# Side-chain preferences at the interface between a minibinder and HPr

## The covered surface

The binder covered a largely helical surface on the phosphocarrier protein HPr from Mycoplasmatota, where exposed hydrophobic side chains lay beside polar loop residues. It was a helical minibinder of 65 residues that met the target through its first and third helices.

Target sequence: MKDLTVTIIDPIGLHARPASFVASEASKYKSEILLTHNKIGRSGNLKSIMNILTLGIKKNDSITIKFNGEDESEALEGVKKSLIDNNIIEG

Starting binder sequence: SEEEEVRIMKKAFESEAEELIALVGEKDAEKLKKILRKIKESQDADTIEELQDEFVKKAEEILSA

In silico complex, binder last:
Amino acid sequence: MKDLTVTIIDPIGLHARPASFVASEASKYKSEILLTHNKIGRSGNLKSIMNILTLGIKKNDSITIKFNGEDESEALEGVKKSLIDNNIIEG
Amino acid sequence: SEEEEVRIMKKAFESEAEELIALVGEKDAEKLKKILRKIKESQDADTIEELQDEFVKKAEEILSA
Repeated sequence: MKDLTVTIIDPIGLHARPASFVASEASKYKSEILLTHNKIGRSGNLKSIMNILTLGIKKNDSITIKFNGEDESEALEGVKKSLIDNNIIEG
Repeated sequence: SEEEEVRIMKKAFESEAEELIALVGEKDAEKLKKILRKIKESQDADTIEELQDEFVKKAEEILSA
């Protein structure tokens, strides 16, 4: 298992447009990828756009993403790059 | 490209939206279907994002009622 904890810098948060790209990237991997909104303690599947949007993740929120599977290292690197490329987190 | 962006946004959303619509009653399903149809018909990323937000808000209202 690998994890990544980051703070959201996008002024609107993890909203539909960047969330679509992040969910699409996450879906490339066989690993289970769990997204947690740290302030409220709710979790969802990062591969699911509905799960992401329902979490209501805003600017300055802290999130943790947990990767579990054979490709968990590749999944972490790919998802992290997607978050950076979409200006959701700082590079 | 904006065309590729639109395709990714629609693909990420469509099947999950249809699954959620299947979980609610007929009247609520019609409300959600109308929004989903507008999403499918649009080619503008900003419009699609607004409609996807509207869909999620409506779904939350229905499920919390």

One side of the target site comprised the loop residue His15 and the following helix, which carried Ala16, Arg17, Ser20 and Phe21. On the other, the loop residue Ser48 led into a helix bearing Ile49, Met50, Leu53 and Thr54. All structures and effects described here were predicted by computation, and none was tested experimentally. Each mutant was made from, and compared with, the best design so far, termed the reference.

## Helix 3 against target Leu53 and His15

The change V56A shortened a valine in binder helix 3 that rested on target Leu53. Compared with the starting design, the binder carrying V56A showed a gain in predicted affinity, and it became the reference. Ala56 still touched target Leu53, while binder Leu20 reached target Met50 and binder Gln52 and Asp53 engaged target Ala16. Binder Glu49, however, lost its hydrogen bond to the backbone of that alanine. The smaller side chain may have let the helix settle more comfortably, and alanine also favors helical structure more than valine does.

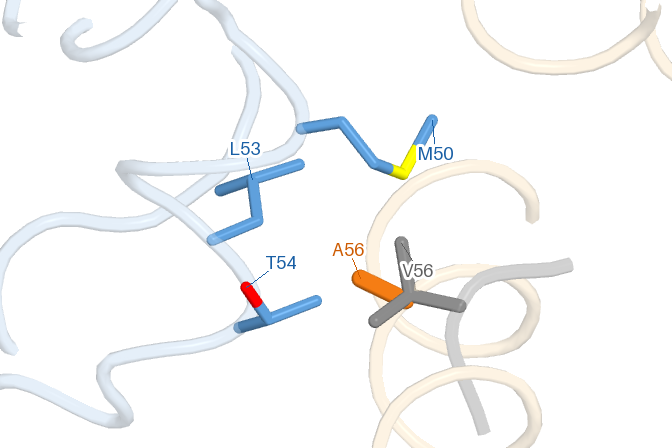
The V56A change, with the old side chain in gray, the new one in orange, and target Met50, Leu53 and Thr54 in blue. The close-ups each come from a single predicted structure, whose polar contacts are dashed; only those that persist from model to model count as bonds in the text.

Binder Glu49, shortened in E49D, hydrogen-bonded to target His15 and the Arg17 backbone, lay against target Ala16 and Arg17, and formed a salt bridge with the latter. This mutant was likely a better binder than the reference and replaced it, so that V56A+E49D was carried forward. Asp49 gave up the salt bridge but kept the hydrogen bonds and restored the one to the target Ala16 backbone. Binder Asp53 also met target His15. Backbone NH groups are exposed at the start of a helix, and the shorter side chain probably presented its carboxylate to them more favorably.

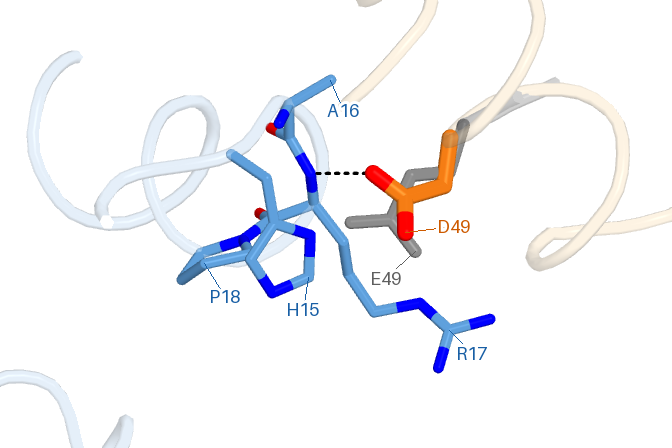
The E49D change beside target His15, Ala16, Arg17 and Pro18.

## The target surface from Ser48 to Thr54

E16A truncated binder Glu16, which hydrogen-bonded to target Ser48 and to the backbone of Ile49 and Met50. The variant's affinity was estimated to be far lower than that of the reference. The alanine retained only a contact with target Met50. The glutamate had apparently capped the start of this target helix, a role that a methyl group could not fill.

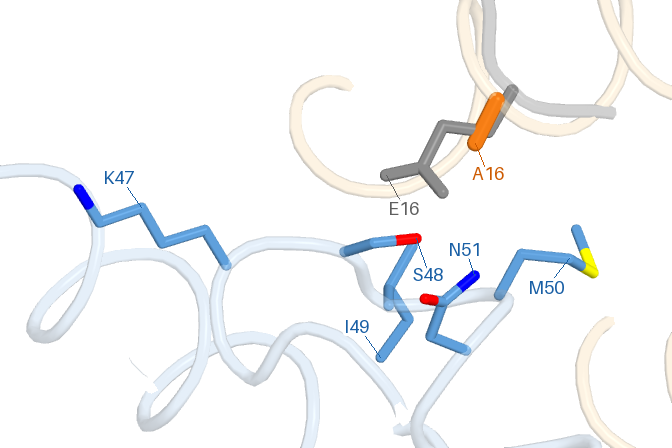
The E16A change with target Lys47, Ser48, Ile49, Met50 and Asn51.

A56V returned valine to binder position 56, where alanine touched target Leu53, this time with Asp49 present in the binder. Its effect was to reduce predicted binding. Valine contacted both Leu53 and Thr54 of the target, but helix 1 lost contacts, including that of binder Ala12 with target Ile49. Added bulk on helix 3 seemed to alter the seating of the whole binder.

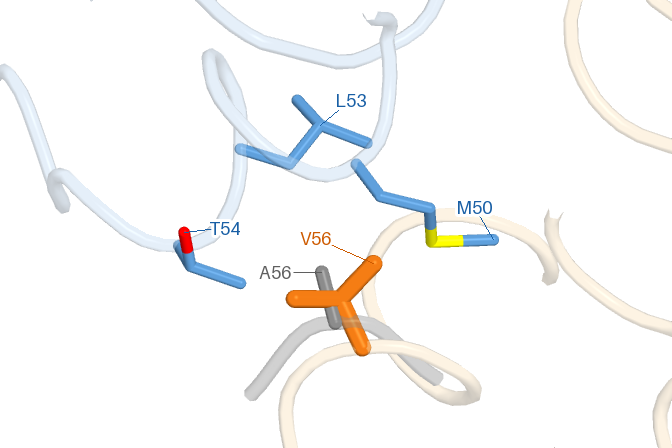
The A56V change facing target Met50, Leu53 and Thr54.

## Acidic residues facing target Arg17 and Arg42

Binder Glu5, early in helix 1, lay against target Arg17 and Phe21 and formed a salt bridge with the arginine. Carrying E5A, the binder was expected to bind about as readily as before, and the change was not retained. Ala5 kept the contact with target Phe21, while binder Glu2 took up a salt bridge to Arg17 and may have compensated for the missing charge.

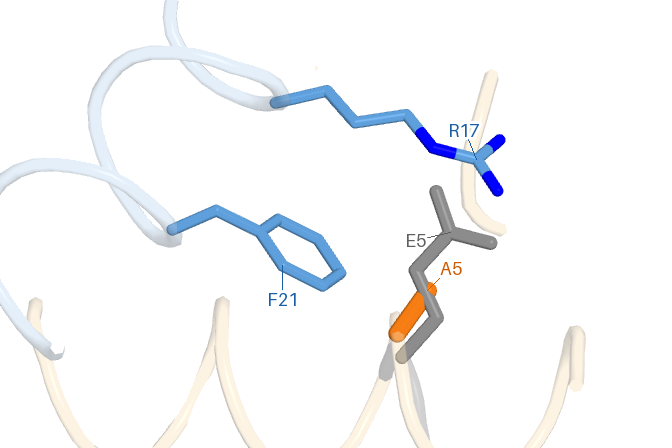
The E5A change next to target Arg17 and Phe21.

D49T placed threonine where binder Asp49 hydrogen-bonded to target His15 and the backbone of Ala16 and Arg17. With this change, the modelled hold on the target loosened greatly. Thr49 touched target Arg17 but made none of those hydrogen bonds, presumably because its short, neutral, branched side chain could not stand in for a carboxylate.

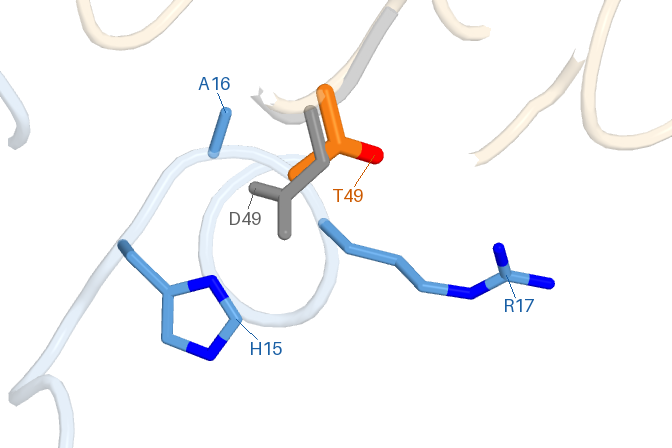
The D49T change with target His15, Ala16 and Arg17.

E60Q neutralized binder Glu60, a helix 3 residue that touched target Thr54 and formed a salt bridge with Arg42 on a target strand. Relative to the reference, the mutant showed essentially no change in predicted affinity, and the reference was kept. Gln60 remained against Thr54 without the salt bridge, suggesting that this ion pair contributed little.

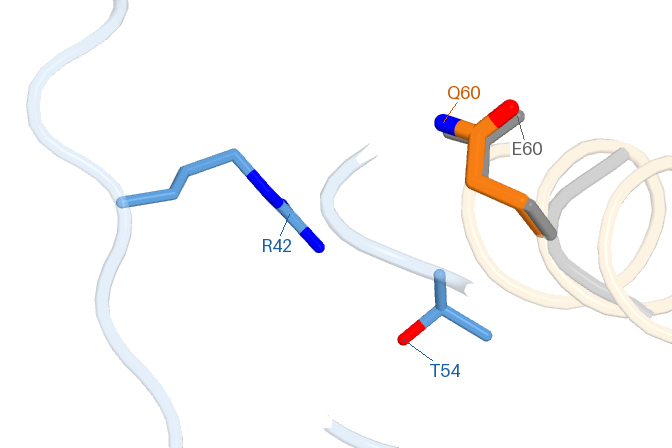
The E60Q change near target Arg42 and Thr54.

## Around target Met50, Ser20 and His15

A17L enlarged binder Ala17, a helix 1 residue that only grazed target Met50. The result was likely a much poorer binder than the reference. Leu17 found no stable contact with the target, and in helix 3, binder Gln52 and Asp53 drew away from target Ala16 and His15, respectively. The leucine may have disturbed the arrangement of the binder helices while adding nothing to the interface itself.

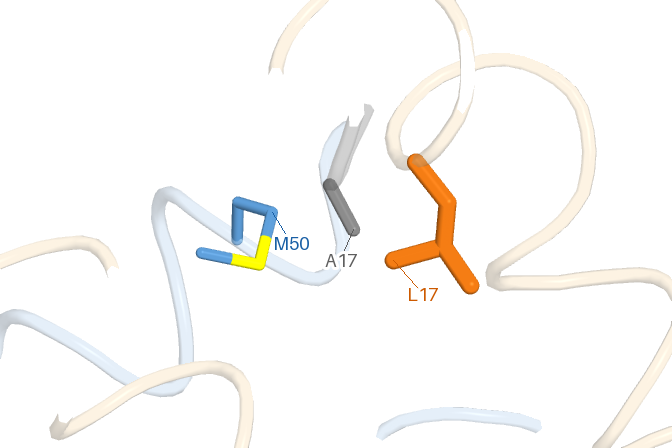
The A17L change beside target Met50.

Binder Met9, replaced in M9L, extended from helix 1 over target Arg17 and Ser20. The affinity of this variant was estimated to fall below that of the reference. Leu9 touched only Ser20, and binder Ile8 and Ala12 lost their respective contacts with target Ser20 and Ile49, although the backbone of binder Ala45 gained a hydrogen bond to target Arg17. The flexible, unbranched methionine probably followed this surface better.

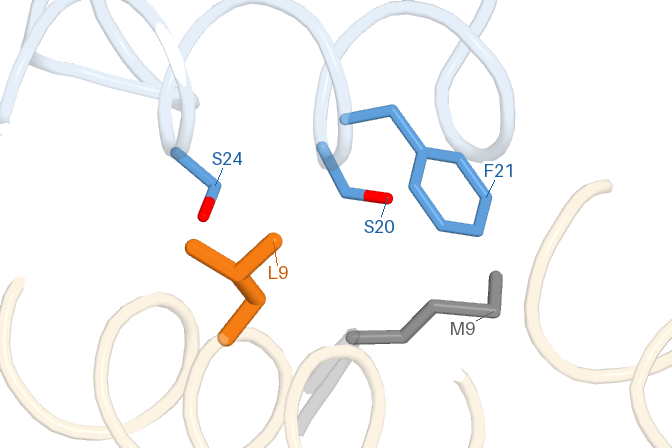
The M9L change, with the old binder superimposed on the new pose, near target Ser20, Phe21 and Ser24.

D49N substituted an amide for the binder carboxylate that engaged target His15 and the backbone of Ala16 and Arg17. In essence, the change reduced computed binding. Asn49 preserved the aspartate's contacts, so these alone did not explain the result, though some were lost elsewhere, including that of binder Asp53 with target His15. A negative charge plausibly suited the start of the helix and the nearby arginine better than a neutral group did.

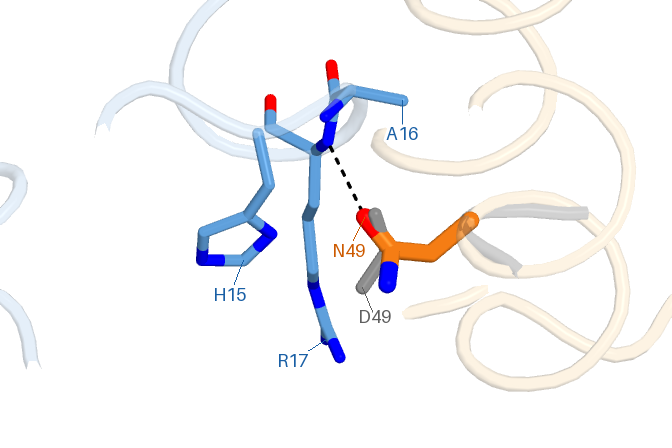
The D49N change facing target His15, Ala16 and Arg17.

## The hydrophobic patch and the target helix ends

Binder Phe13 projected from helix 1 onto the patch formed by target Ile49, Met50 and Leu53. With F13W in place, the binder was predicted to bind far less readily. Trp13 kept Ile49 and Met50 as partners but missed Leu53, and binder Leu20 parted from target Met50. The larger ring apparently fitted the patch less well.

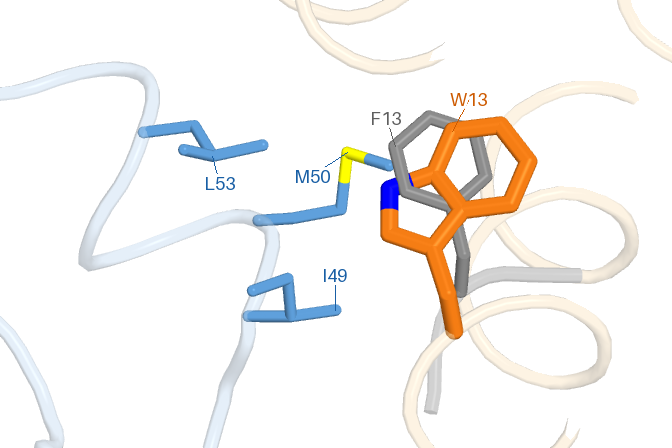
The F13W change over target Ile49, Met50 and Leu53.

E16W introduced an indole in place of binder Glu16, the hydrogen-bonding partner of target Ser48 and the Ile49 and Met50 backbone. The binder's predicted grip weakened sharply. Trp16 merely rested against Ser48, and binder Leu20 again lost target Met50. A large surface seemed no substitute for the capping hydrogen bonds.

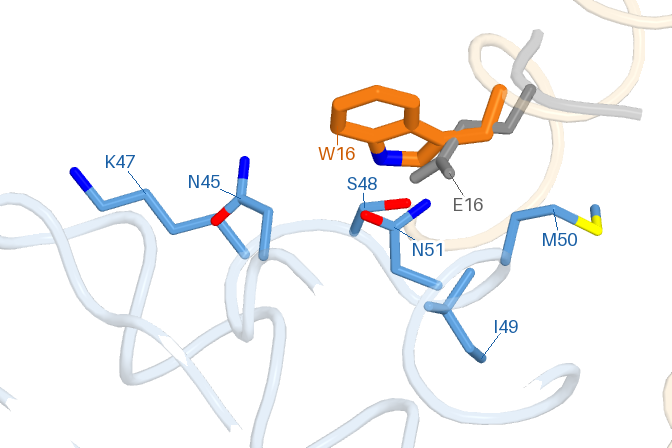
The E16W change with target Asn45 and the segment from Lys47 to Asn51.

A56I put isoleucine at the point where binder Ala56 met target Leu53. Against the reference, this mutant showed a large loss of computed affinity. Ile56 touched target Met50 as well as Leu53, but binder Phe13 no longer reached Leu53 and binder Ala12 left target Ile49. Together with the valine result, this suggested that increasing branched bulk here crowded helix 1 away from its partners.

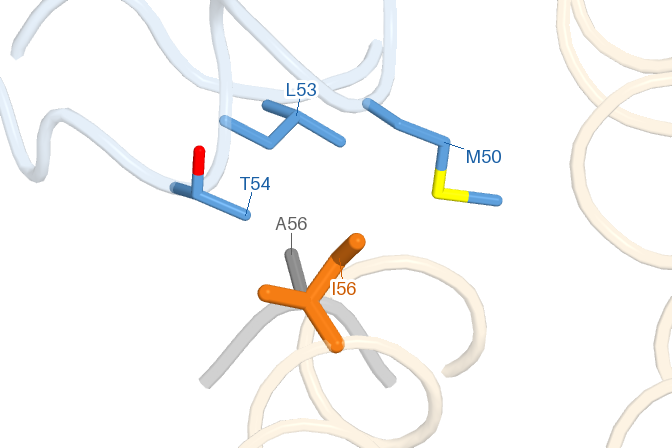
The A56I change beside target Met50, Leu53 and Thr54.

D49L exchanged binder Asp49, bonded to target His15 and the adjoining backbone, for a nonpolar residue of similar shape. The mutant was expected to be a far poorer binder than the reference. Leu49 lay against target Ala16 and Arg17 without hydrogen bonds, and binder Glu2 replaced Glu5 in a salt bridge to that arginine. Covering polar backbone groups without offering an acceptor was probably costly.

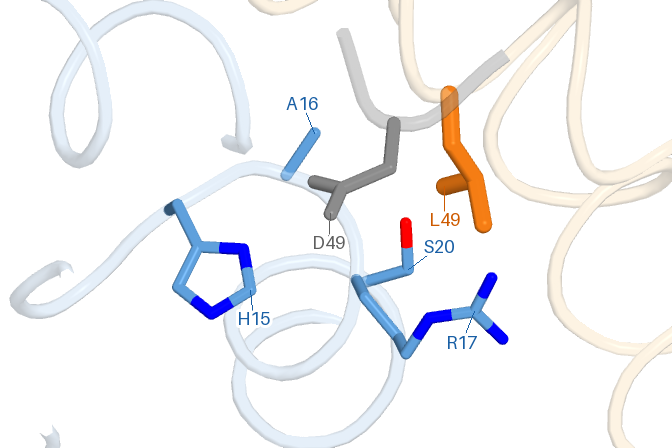
The D49L change with target His15, Ala16, Arg17 and Ser20.

F13Y added a hydroxyl to the binder ring that contacted target Ile49, Met50 and Leu53. The variant's affinity was estimated to lie far below that of the reference. Like tryptophan, tyrosine retained Ile49 and Met50 but lost Leu53. The patch may have had little room for a longer side chain and little to offer a polar group.

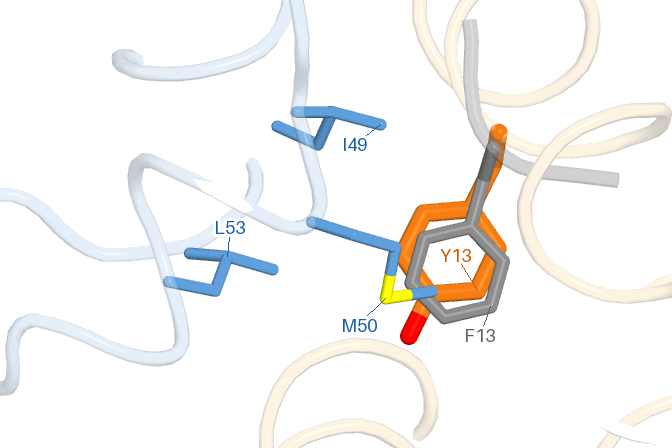
The F13Y change against target Ile49, Met50 and Leu53.

A17V placed a small branched residue at binder Ala17, which lay just within reach of target Met50. The change lowered predicted binding, though less severely than leucine had. Binder Val17 and Ala56 now both contacted Met50, but binder Leu20 lost that contact and Phe13 separated from target Leu53. The local gain appeared to come at the expense of neighboring packing.

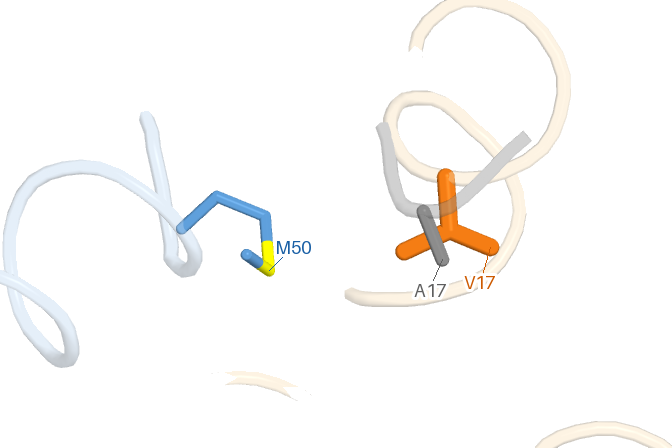
The A17V change next to target Met50.

E16F put a phenyl ring where binder Glu16 touched target Ser48 and Met50 and hydrogen-bonded to the serine and the following backbone. With E16F, the modelled hold on the target became much looser. Phe16 still touched both residues but formed no hydrogen bonds, and binder Leu20 lost target Met50. As with alanine and tryptophan, the missing polar interactions were the likeliest cause.

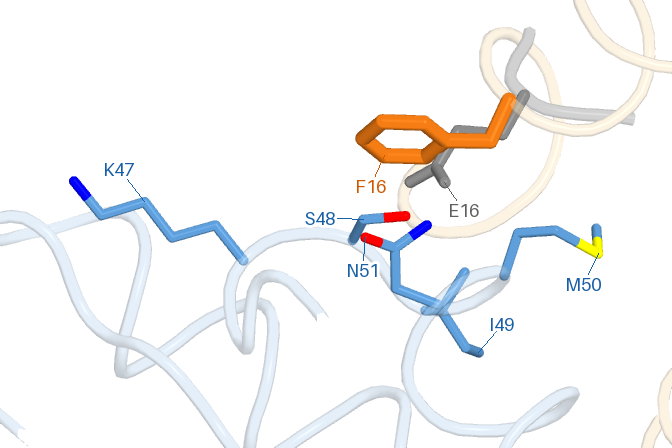
The E16F change alongside target Lys47, Ser48, Ile49, Met50 and Asn51.

## The interface as a whole

The best design was V56A+E49D. It was predicted to bind far better than the starting design, and its interface was modelled with confidence.

Final binder sequence: SEEEEVRIMKKAFESEAEELIALVGEKDAEKLKKILRKIKESQDADTIDELQDEFAKKAEEILSA

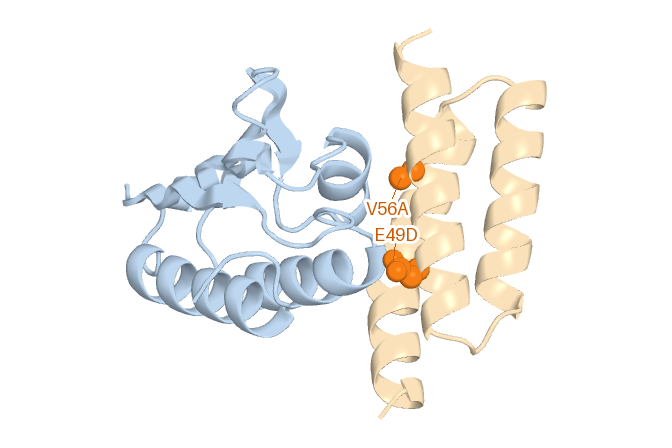
The final complex, with the target in pale blue, the binder in pale orange, and the side chains changed by V56A+E49D as orange spheres.

The predictions favored a binder that placed a carboxylate at the start of each target helix in the site. Binder Glu16 served target Ser48 and the Ile49 and Met50 backbone, where alanine and aromatic residues were strongly disfavored. Binder Asp49 served target His15 and the Ala16 and Arg17 backbone. Both length and charge appeared to matter there, since aspartate was preferred to glutamate and asparagine, and greatly preferred to threonine and leucine.

Around these anchors, the predictions favored fit over bulk. Phenylalanine at binder position 13 spanned target Ile49, Met50 and Leu53, which neither tyrosine nor tryptophan did, and methionine suited binder position 9 better than leucine. Alanine was preferred to every larger residue tried at binder positions 17 and 56. The charges of binder Glu5 and Glu60 could each be removed singly with little predicted effect. The changes to avoid, according to the models, were those that removed either capping carboxylate or enlarged the side chains facing target Met50 and Leu53.